# Mutations in a minibinder against an Okeania restriction endonuclease

The target was a restriction endonuclease from an unclassified Okeania.

Target sequence: MSENQELHREKNLAYYCQRFTELKTSKRLGPNAEYKPILILSVIDLIAQGFIENNQIAASEQLIDTFNKHWDILSSGTYQGKDNLHLPFFYLQSEGFWHIESKNNSLKQPSSVKKLKEVVEYASLDPELFELLQDKNYRKELIDVLIATWFSANQKILKNF

Starting binder: SPAVERVIKAIQILLIYLADEDSKREFERLDRAYRAATTPEARAEAGRALRRLAERLLREHDQ

Backbone model:
């Protein structure tokens, strides 16, 4: 993908809806690679609840707990333990809308959630994405895209309820 | 019971969509009541309350 194409495209709701369908996955994150969408859903949840009031997202106990709960609800089969927040927290920066502020000048892949907390001050979203997430209707559209793309079996449960 | 487990799963998914703190607390209270029930009557009442919550959340999700 050309950097020039992205530089000319407006970063609006449609832009992030598309980015959320195109999340990059790898075998290192596990067979289902659901870590990134679950992290994003967890962040949106905390924004909606008012626990994230500015664009600085720490690896807080609230985020850890929310991520683990969302994993238990949404994960389709691989049970890798609930303390894997550090993987998507680190790897989401490859998507270009997640920006890590480290506590030192070097950020290597953290080996644990404990290590993540030791080396990372916070992450920030693109300002455009954070602003969209202040709107309840935009939050719903972005959540719908993530669930429809990465967790379609769970959406079917709602239709058959 | 399998039917109540499907209701609980539906509530959990709907709570992700709605991000509603009051509904999260109500679900947690009802879930505890269902698990703690020692009589068939108490369990059935908690199960019905869970179904009513799921139906309300589904209506909110659709509007």
């Amino acid at each position: 993908m050309s950097e020039n194409q992205e530089l000319h495209r407006e970063k609006n709701l449609a832009y992030y809806c598309q980015r959320f369908t195109e999340l990059k996955t790898s075998k290192r994150l596990g067979p289902n690679a659901e870590y990134k969408p679950i992290l994003i859903l967890s962040v949106i949840d905390l924004i909606a609840q008012g626990f994230i009031e500015n664009n600085q997202i720490a690896a807080s106990e609230q985020l850890i707990d929310t991520f683990n709960k969302h994993w238990d609800i949404l994960s389709s089969g691989t049970y890798q333990g609930k303390d894997n927040l550090h993987l998507p927290f680190f790897y989401l920066q490859s998507e270009g809308f997640w920006h890590i502020e480290s506590k030192n000048n070097s950020l290597k892949q953290p080996s644990s959630v404990k290590k993540l907390k030791e080396v990372v001050e916070y992450a920030s979203l693109d300002p455009e994405l954070f602003e969209l997430l202040q709107d309840k209707n935009y939050r719903k559209e972005l959540i719908d895209v993530l669930i429809a793309t990465w967790f379609s079996a769970n959406q079917k449960i709602l239709k058959n309820f | 019971s399998p039917a109540v487990e499907r209701v609980i799963k539906a509530i959990q998914i709907l709570l992700i969509y709605l991000a509603d703190e009051d509904s999260k607390r109500e679900f947690e209270r009802l879930d505890r009541a269902y698990r703690a029930a020692t009589t068939p009557e108490a369990r059935a009442e908690a199960g019905r309350a869970l179904r009513r919550l799921a139906e309300r959340l589904l209506r909110e999700h659709d509007q």

All structures and binding effects described here were computed and would need to be confirmed by experiment.

## Ile16Arg, Tyr17Glu and Glu28Asp

Carrying Ile16Arg, Tyr17Glu and Glu28Asp, the binder was predicted to bind far more weakly than the starting sequence, and it could not be placed reliably. In helix 1, Ile16 had packed against target His70, Ile73 and Leu74, and Tyr17 against target Ile143 and Ile147, while Glu28 had only grazed the target. The new charges probably suited these largely nonpolar contacts poorly.

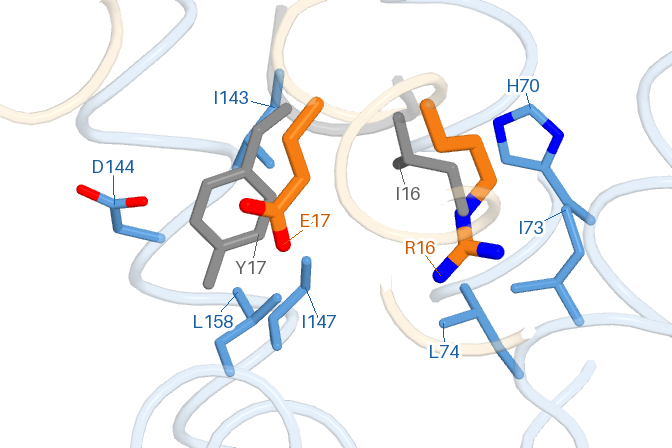
Tyr17Glu and Ile16Arg are laid onto the earlier pose near target His70, Ile73, Ile143 and Ile147, with old side chains gray, new ones orange and target residues blue. Dashes in these pictures mark polar contacts in a single prediction; the description keeps to bonds found in a majority of the models.

## Tyr17Arg, Ala19Pro and Leu58Gln

With Tyr17Arg, Ala19Pro and Leu58Gln introduced, predicted affinity rose, and this variant became the parent sequence. Arg17 packed against target Ile143 and Leu158 and formed a salt bridge with target Asp144, a pairing suited to its long, positively tipped side chain. In the loop, Pro19 rested on target Asp45 and Ala48, which alanine had scarcely reached. Gln58 in helix 3 retained contact with target Phe161 and hydrogen-bonded to the backbone of target Leu158. Binder Arg51 and His61 also gained hydrogen bonds.

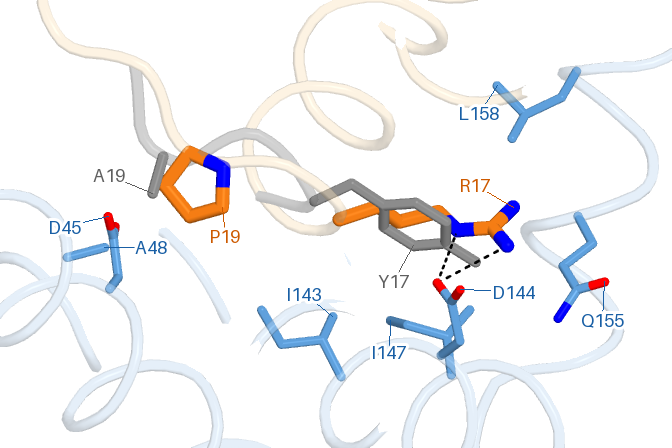
Tyr17Arg and Ala19Pro are shown with target Asp45, Ala48, Ile143, Asp144 and Leu158.

## Asp31Glu and Ala33Arg

The binder carrying Asp31Glu and Ala33Arg roughly matched the parent sequence in predicted binding and was not kept. Neither helix 2 position made steady contact with the target before or after mutation.

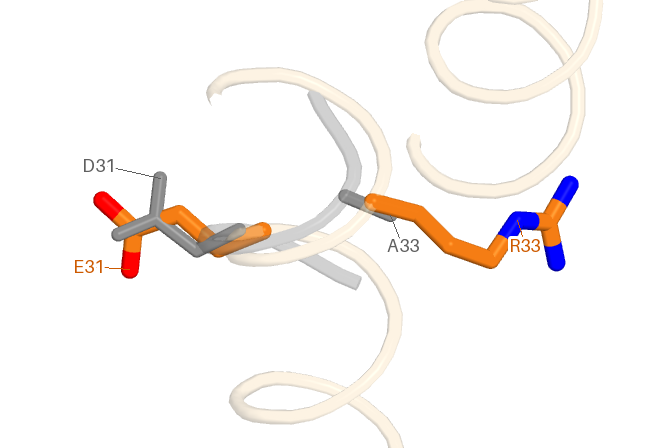
Asp31Glu and Ala33Arg are shown with no target residue close enough to draw.

## Arg6Ala and Gln58Phe

For the Arg6Ala and Gln58Phe variant, predicted affinity declined sharply. Ala6 in helix 1 barely reached target Ile157, against which arginine had packed. Phe58, unable to donate a side-chain hydrogen bond, lost the bond to the backbone of target Leu158 and also the contact with target Phe161. Either mutation could have caused the decline.

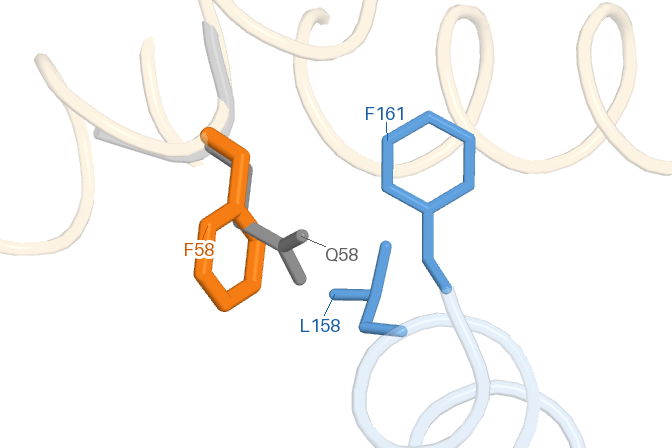
Gln58Phe is shown with target Leu158 and Phe161.

## Val7Ile and Ala54Trp

The predicted outcome of Val7Ile and Ala54Trp for target engagement was a large loss. Val7 in helix 1 and Ala54 in helix 3 had both packed against target Phe161. Neither replacement did, and binder Arg51 lost its hydrogen bond to that residue's backbone. The combined bulk may have crowded out the target's aromatic ring.

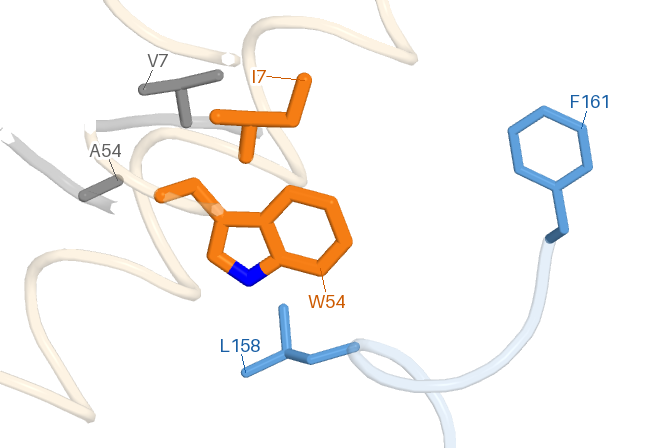
Ala54Trp and Val7Ile are shown with target Leu158 and Phe161.

## Pro19Gly and Gln58Arg

As a result of Pro19Gly and Gln58Arg, predicted affinity was reduced. Arg58 preserved the contacts of glutamine, whereas Gly19 no longer rested on target Asp45 and Ala48. Lost packing and a more flexible loop were plausible causes, although binder His61 also lost its packing against target Lys140.

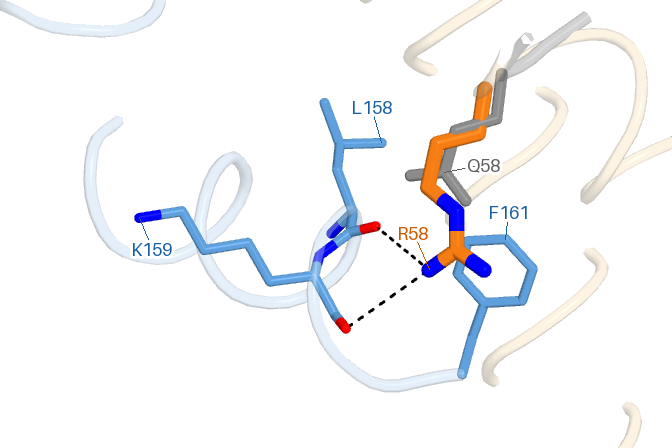
Gln58Arg is shown with target Leu158, Lys159 and Phe161.

## Leu14Asp and His61Lys

Carrying Leu14Asp and His61Lys, the binder was impaired in predicted binding relative to the parent sequence. Asp14 in helix 1 gave up most of leucine's contact with target Leu158, a nonpolar partner ill suited to a carboxylate. Lys61 in helix 3 lost histidine's hydrogen bond to target Asp144 and only brushed target Lys140.

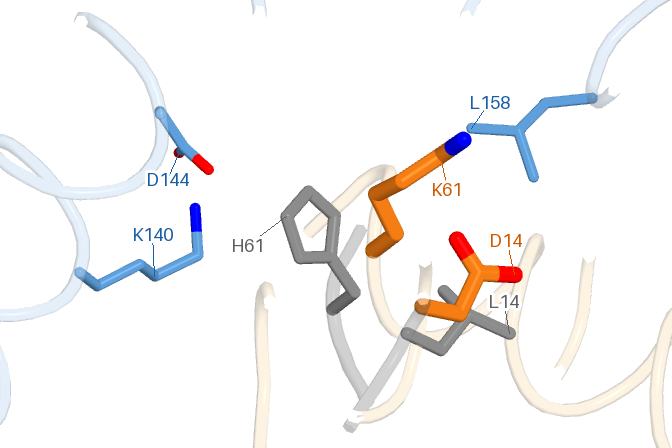
His61Lys and Leu14Asp are shown with target Lys140, Asp144 and Leu158.

## Arg6Ile, Arg51Tyr and Glu55Leu

With Arg6Ile, Arg51Tyr and Glu55Leu introduced, predicted affinity fell steeply, and no dependable binding arrangement emerged. Arg6 had lain against target Ile157 and Arg51 had bonded to the backbone of target Phe161, while Glu55 had made only glancing contact. Removing the arginines may have loosened the hold on the target's C-terminal end.

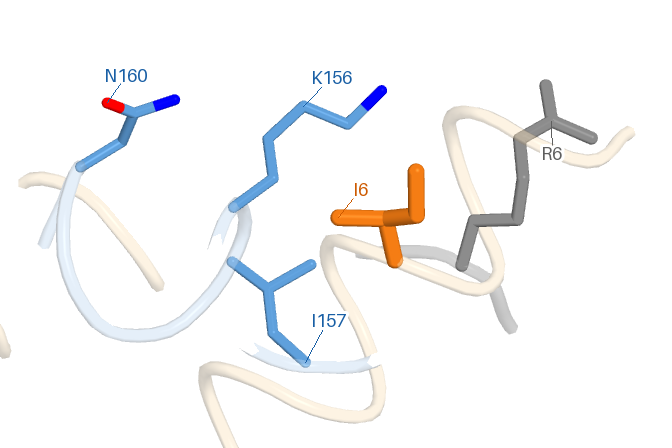
Arg6Ile is shown with target Lys156, Ile157 and Asn160.

## Ala54Phe and Glu55Val

The binder carrying Ala54Phe and Glu55Val was predicted to underperform the parent sequence. Phe54 still packed against target Phe161, and Val55 made no steady contact. However, binder Arg51 and Gln58 lost their hydrogen bonds to the target backbone, suggesting that the mutations together disturbed their neighbors on helix 3.

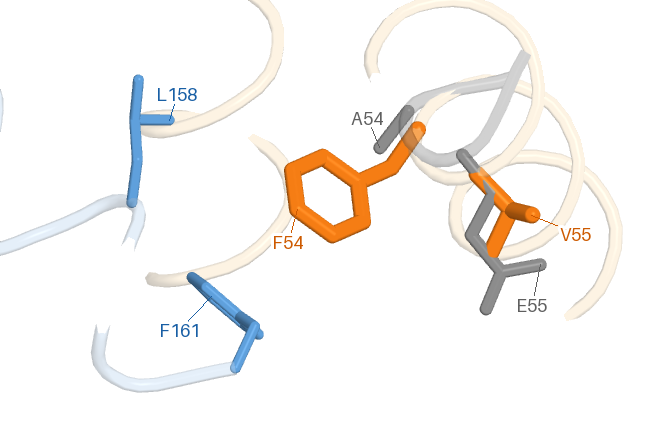
Ala54Phe and Glu55Val are shown with target Leu158 and Phe161.

## Lys24Arg and His61Leu

For the Lys24Arg and His61Leu variant, predicted affinity improved, making it the new parent sequence. Arg24 in helix 2 kept the salt bridge to target Asp45 and added packing and hydrogen bonding with target Gln49, consistent with arginine's broader charged group. Binder Leu18 also gained contact with target Lys140. These gains apparently outweighed the loss of the bond from His61 to target Asp144 and of the Gln58 contacts.

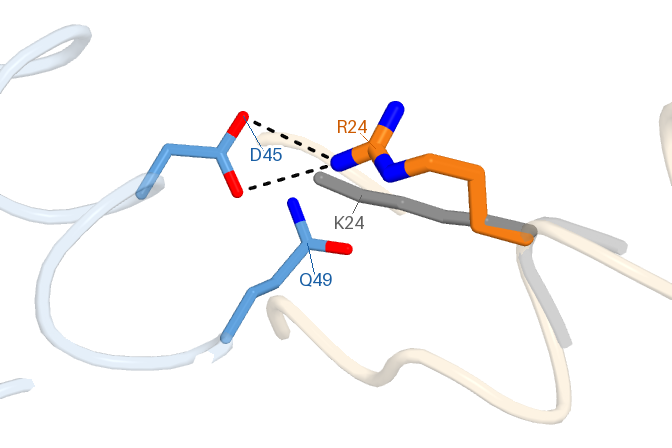
Lys24Arg is shown with target Asp45 and Gln49.

## Glu21His and Ser23Asp

The predicted outcome of Glu21His and Ser23Asp was an improvement in binding, and both entered the parent sequence. In helix 2, Glu21 had barely met target Gln49, whereas His21 packed against both Gln49 and Phe51 of the target. Its ring probably suited that aromatic surface better than a carboxylate. Position 23 remained out of contact, although an indirect contribution was possible. Binder Glu60 gained a salt bridge with target Lys136.

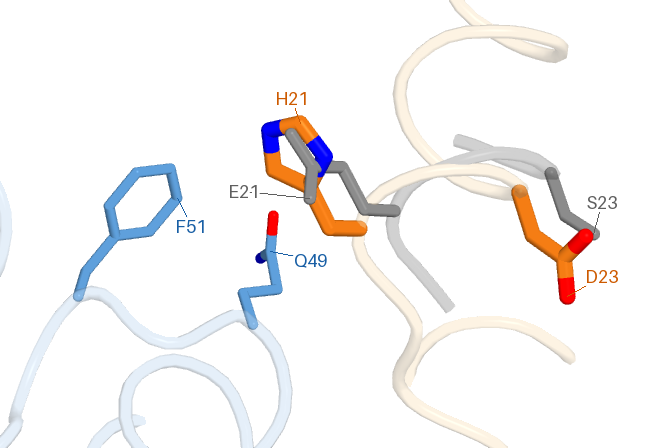
Glu21His and Ser23Asp are shown with target Gln49 and Phe51.

## Arg17Tyr, His21Gly and Gln58Arg

As a result of Arg17Tyr, His21Gly and Gln58Arg, modelled affinity dropped. Tyr17 packed broadly and hydrogen-bonded to target Asp144 and Gln155 but, being neutral, could not preserve the salt bridge. Gly21 bonded to target Gln49 through its backbone but lost target Phe51. Arg58 touched target Phe161, as Gln58 did in this parent sequence. The new hydrogen bonds apparently did not compensate for the lost charge pair and histidine packing.

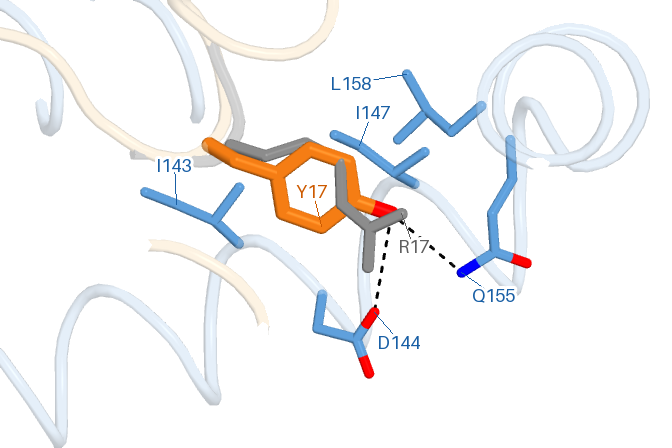
Arg17Tyr is shown with target Ile143, Asp144, Ile147, Gln155 and Leu158.

## Ala10Phe and Arg17Tyr

Carrying Ala10Phe and Arg17Tyr, the binder was predicted to bind less well than the parent sequence. Phe10 in helix 1 kept contact with target Phe161 and reached target Leu158, but binder Arg51 and Ala54 disengaged from Phe161. Tyr17 lost both the salt bridge to target Asp144 and the hydrogen bond to target Gln155. The added nonpolar contact seemed insufficient to offset these losses.

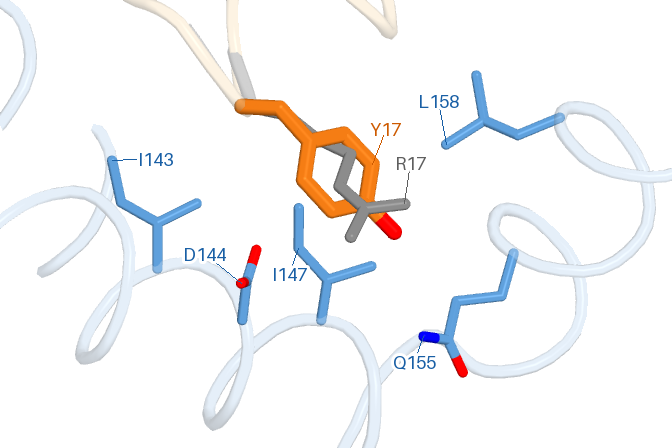
Arg17Tyr is shown beside target Asp144, Ile147, Gln155 and Leu158.

## Arg17Tyr and His21Gly

With Arg17Tyr and His21Gly introduced, predicted affinity fell greatly. Tyr17 retained a hydrogen bond to target Gln155 but no longer engaged target Asp144, and Gly21 merely grazed target Gln49. The same pair had cost less alongside Gln58Arg, suggesting that Arg58 softened the loss, although its own contacts did not show how.

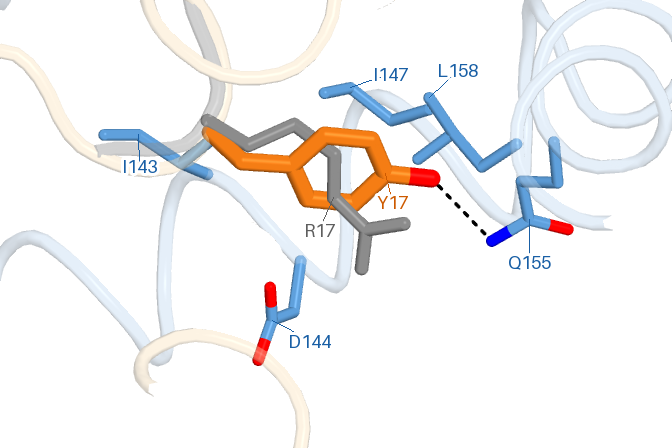
Arg17Tyr is shown among target Ile143, Asp144, Ile147 and Gln155.

## Ala10Leu, Ile16Phe and Arg17Asp

The binder carrying Ala10Leu, Ile16Phe and Arg17Asp fell far short of the parent sequence in predicted binding, and its position on the target was uncertain. Asp17 would be expected to repel target Asp144. The larger residues may also have fitted poorly where Ala10 had met target Phe161 and Ile16 had met target Leu41, His70, Ile73 and Leu74.

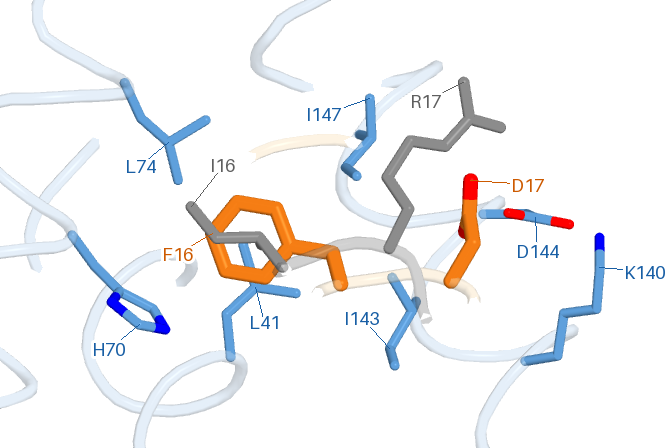
Ile16Phe and Arg17Asp are shown with target Leu41, His70, Leu74 and Asp144.

## Gln12Met, Ile13Tyr and Ala54Phe

For the Gln12Met, Ile13Tyr and Ala54Phe variant, predicted affinity held about steady, and the parent sequence was retained. Met12 and Phe54 preserved contact with target Ile73 and Phe161, respectively. Tyr13 in helix 1 extended beyond target Leu158 to the target's Ile73, Leu74, Asn154 and Ile157, and binder Arg6 gained contacts. Hydrogen bonds lost from binder Lys9, Arg17 and Arg51 may have cancelled these gains.

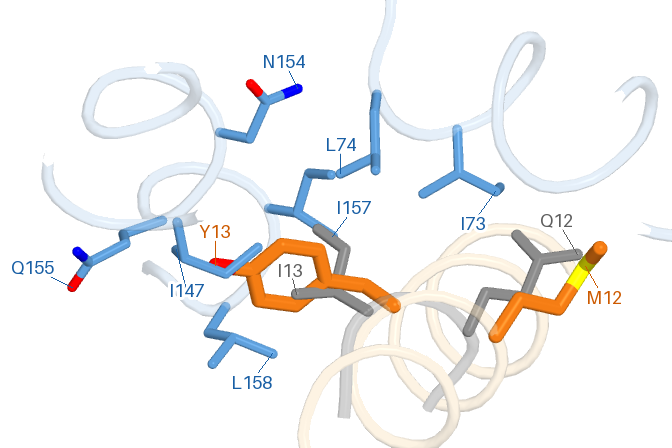
Ile13Tyr and Gln12Met are shown with target Ile73, Leu74, Asn154, Ile157 and Leu158.

## Arg24Gln and Glu55Arg

The predicted outcome of Arg24Gln and Glu55Arg was essentially no change in binding, and neither was kept. Gln24 exchanged the salt bridge to target Asp45 for packing against target Gln49, while position 55 stayed at the margin of target Phe161. The salt bridge thus appeared dispensable in this combination.

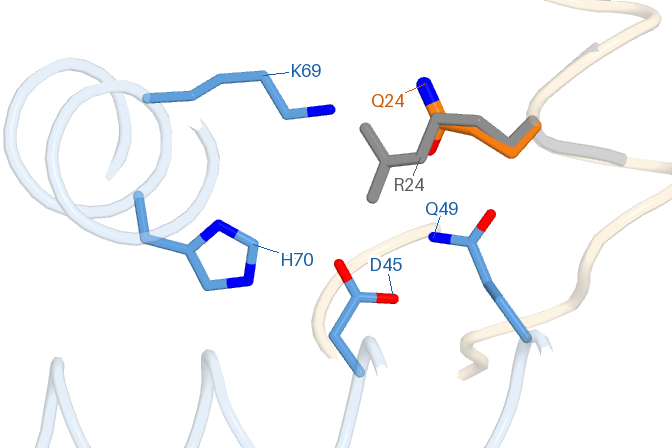
Arg24Gln is shown with target Asp45, Gln49, Lys69 and His70.

## Asp20Leu and His21Asn

As a result of Asp20Leu and His21Asn, predicted affinity decreased. Loop position 20 hardly touched the target with either side chain. Asn21 kept contact with target Gln49 but not Phe51, again suggesting a role for the histidine ring. The salt bridge from binder Glu60 to target Lys136 also disappeared.

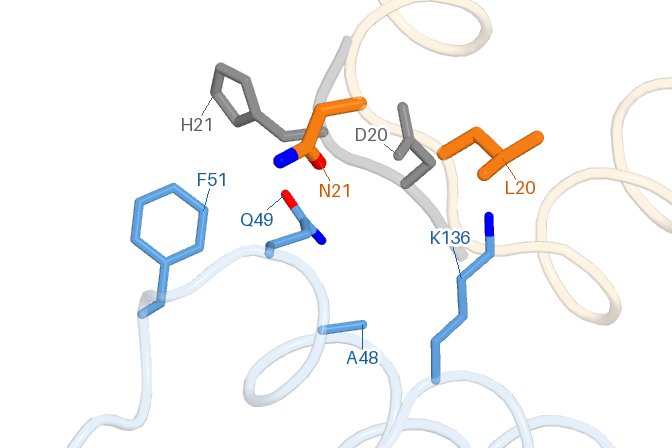
His21Asn and Asp20Leu are shown with target Ala48, Gln49, Phe51 and Lys136.

## Gln12Met and Ile16Ser

Carrying Gln12Met and Ile16Ser, the binder was severely impaired in predicted binding and yielded no trustworthy complex. Met12 had been tolerated in an earlier round, albeit with other mutations, so Ile16Ser was the likelier cause. A small, polar serine would cover little of the patch formed by target Leu41, His70, Ile73 and Leu74.

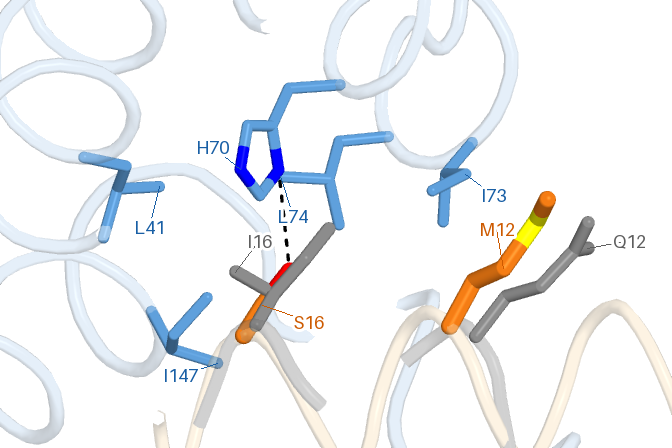
Ile16Ser and Gln12Met are shown with target Leu41, His70, Ile73 and Leu74.

## Tyr17Arg, Ala19Pro, Glu21His, Ser23Asp, Lys24Arg, Leu58Gln and His61Leu combined

The best design carried these seven mutations. It was predicted to bind far better than the starting sequence, with a confidently modelled interface.

Final binder: SPAVERVIKAIQILLIRLPDHDDRREFERLDRAYRAATTPEARAEAGRALRRLAERLQRELDQ

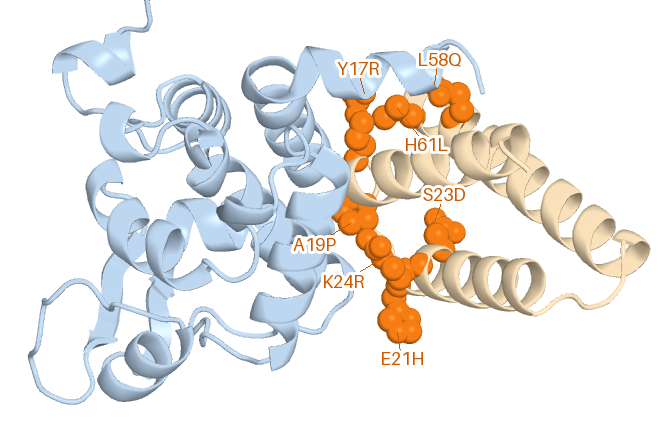
The final complex is shown with the target pale blue, the binder pale orange and the mutated side chains as orange spheres.

The predictions favored a nonpolar face on binder helix 1, with Ile16 against target Leu41, His70, Ile73 and Leu74, and Ile13 and Leu14 against target Leu158. Around target Phe161, they favored compact binder residues (Val7, Ala10 and Ala54), with Arg51 bonding to the target backbone. They also favored arginine at binder position 17 to pair with target Asp144, proline at 19 against target Asp45 and Ala48, and histidine at 21 against target Gln49 and Phe51. Binder position 24 accepted several long polar side chains.

Because mutations were always tested together, these individual preferences remained inferences. The predictions argued against polar residues at binder positions 14 and 16, acidic residues or a return to tyrosine at 17, glycine at 19 or 21, and removal of Arg6. Added bulk around target Phe161 was at best neutral.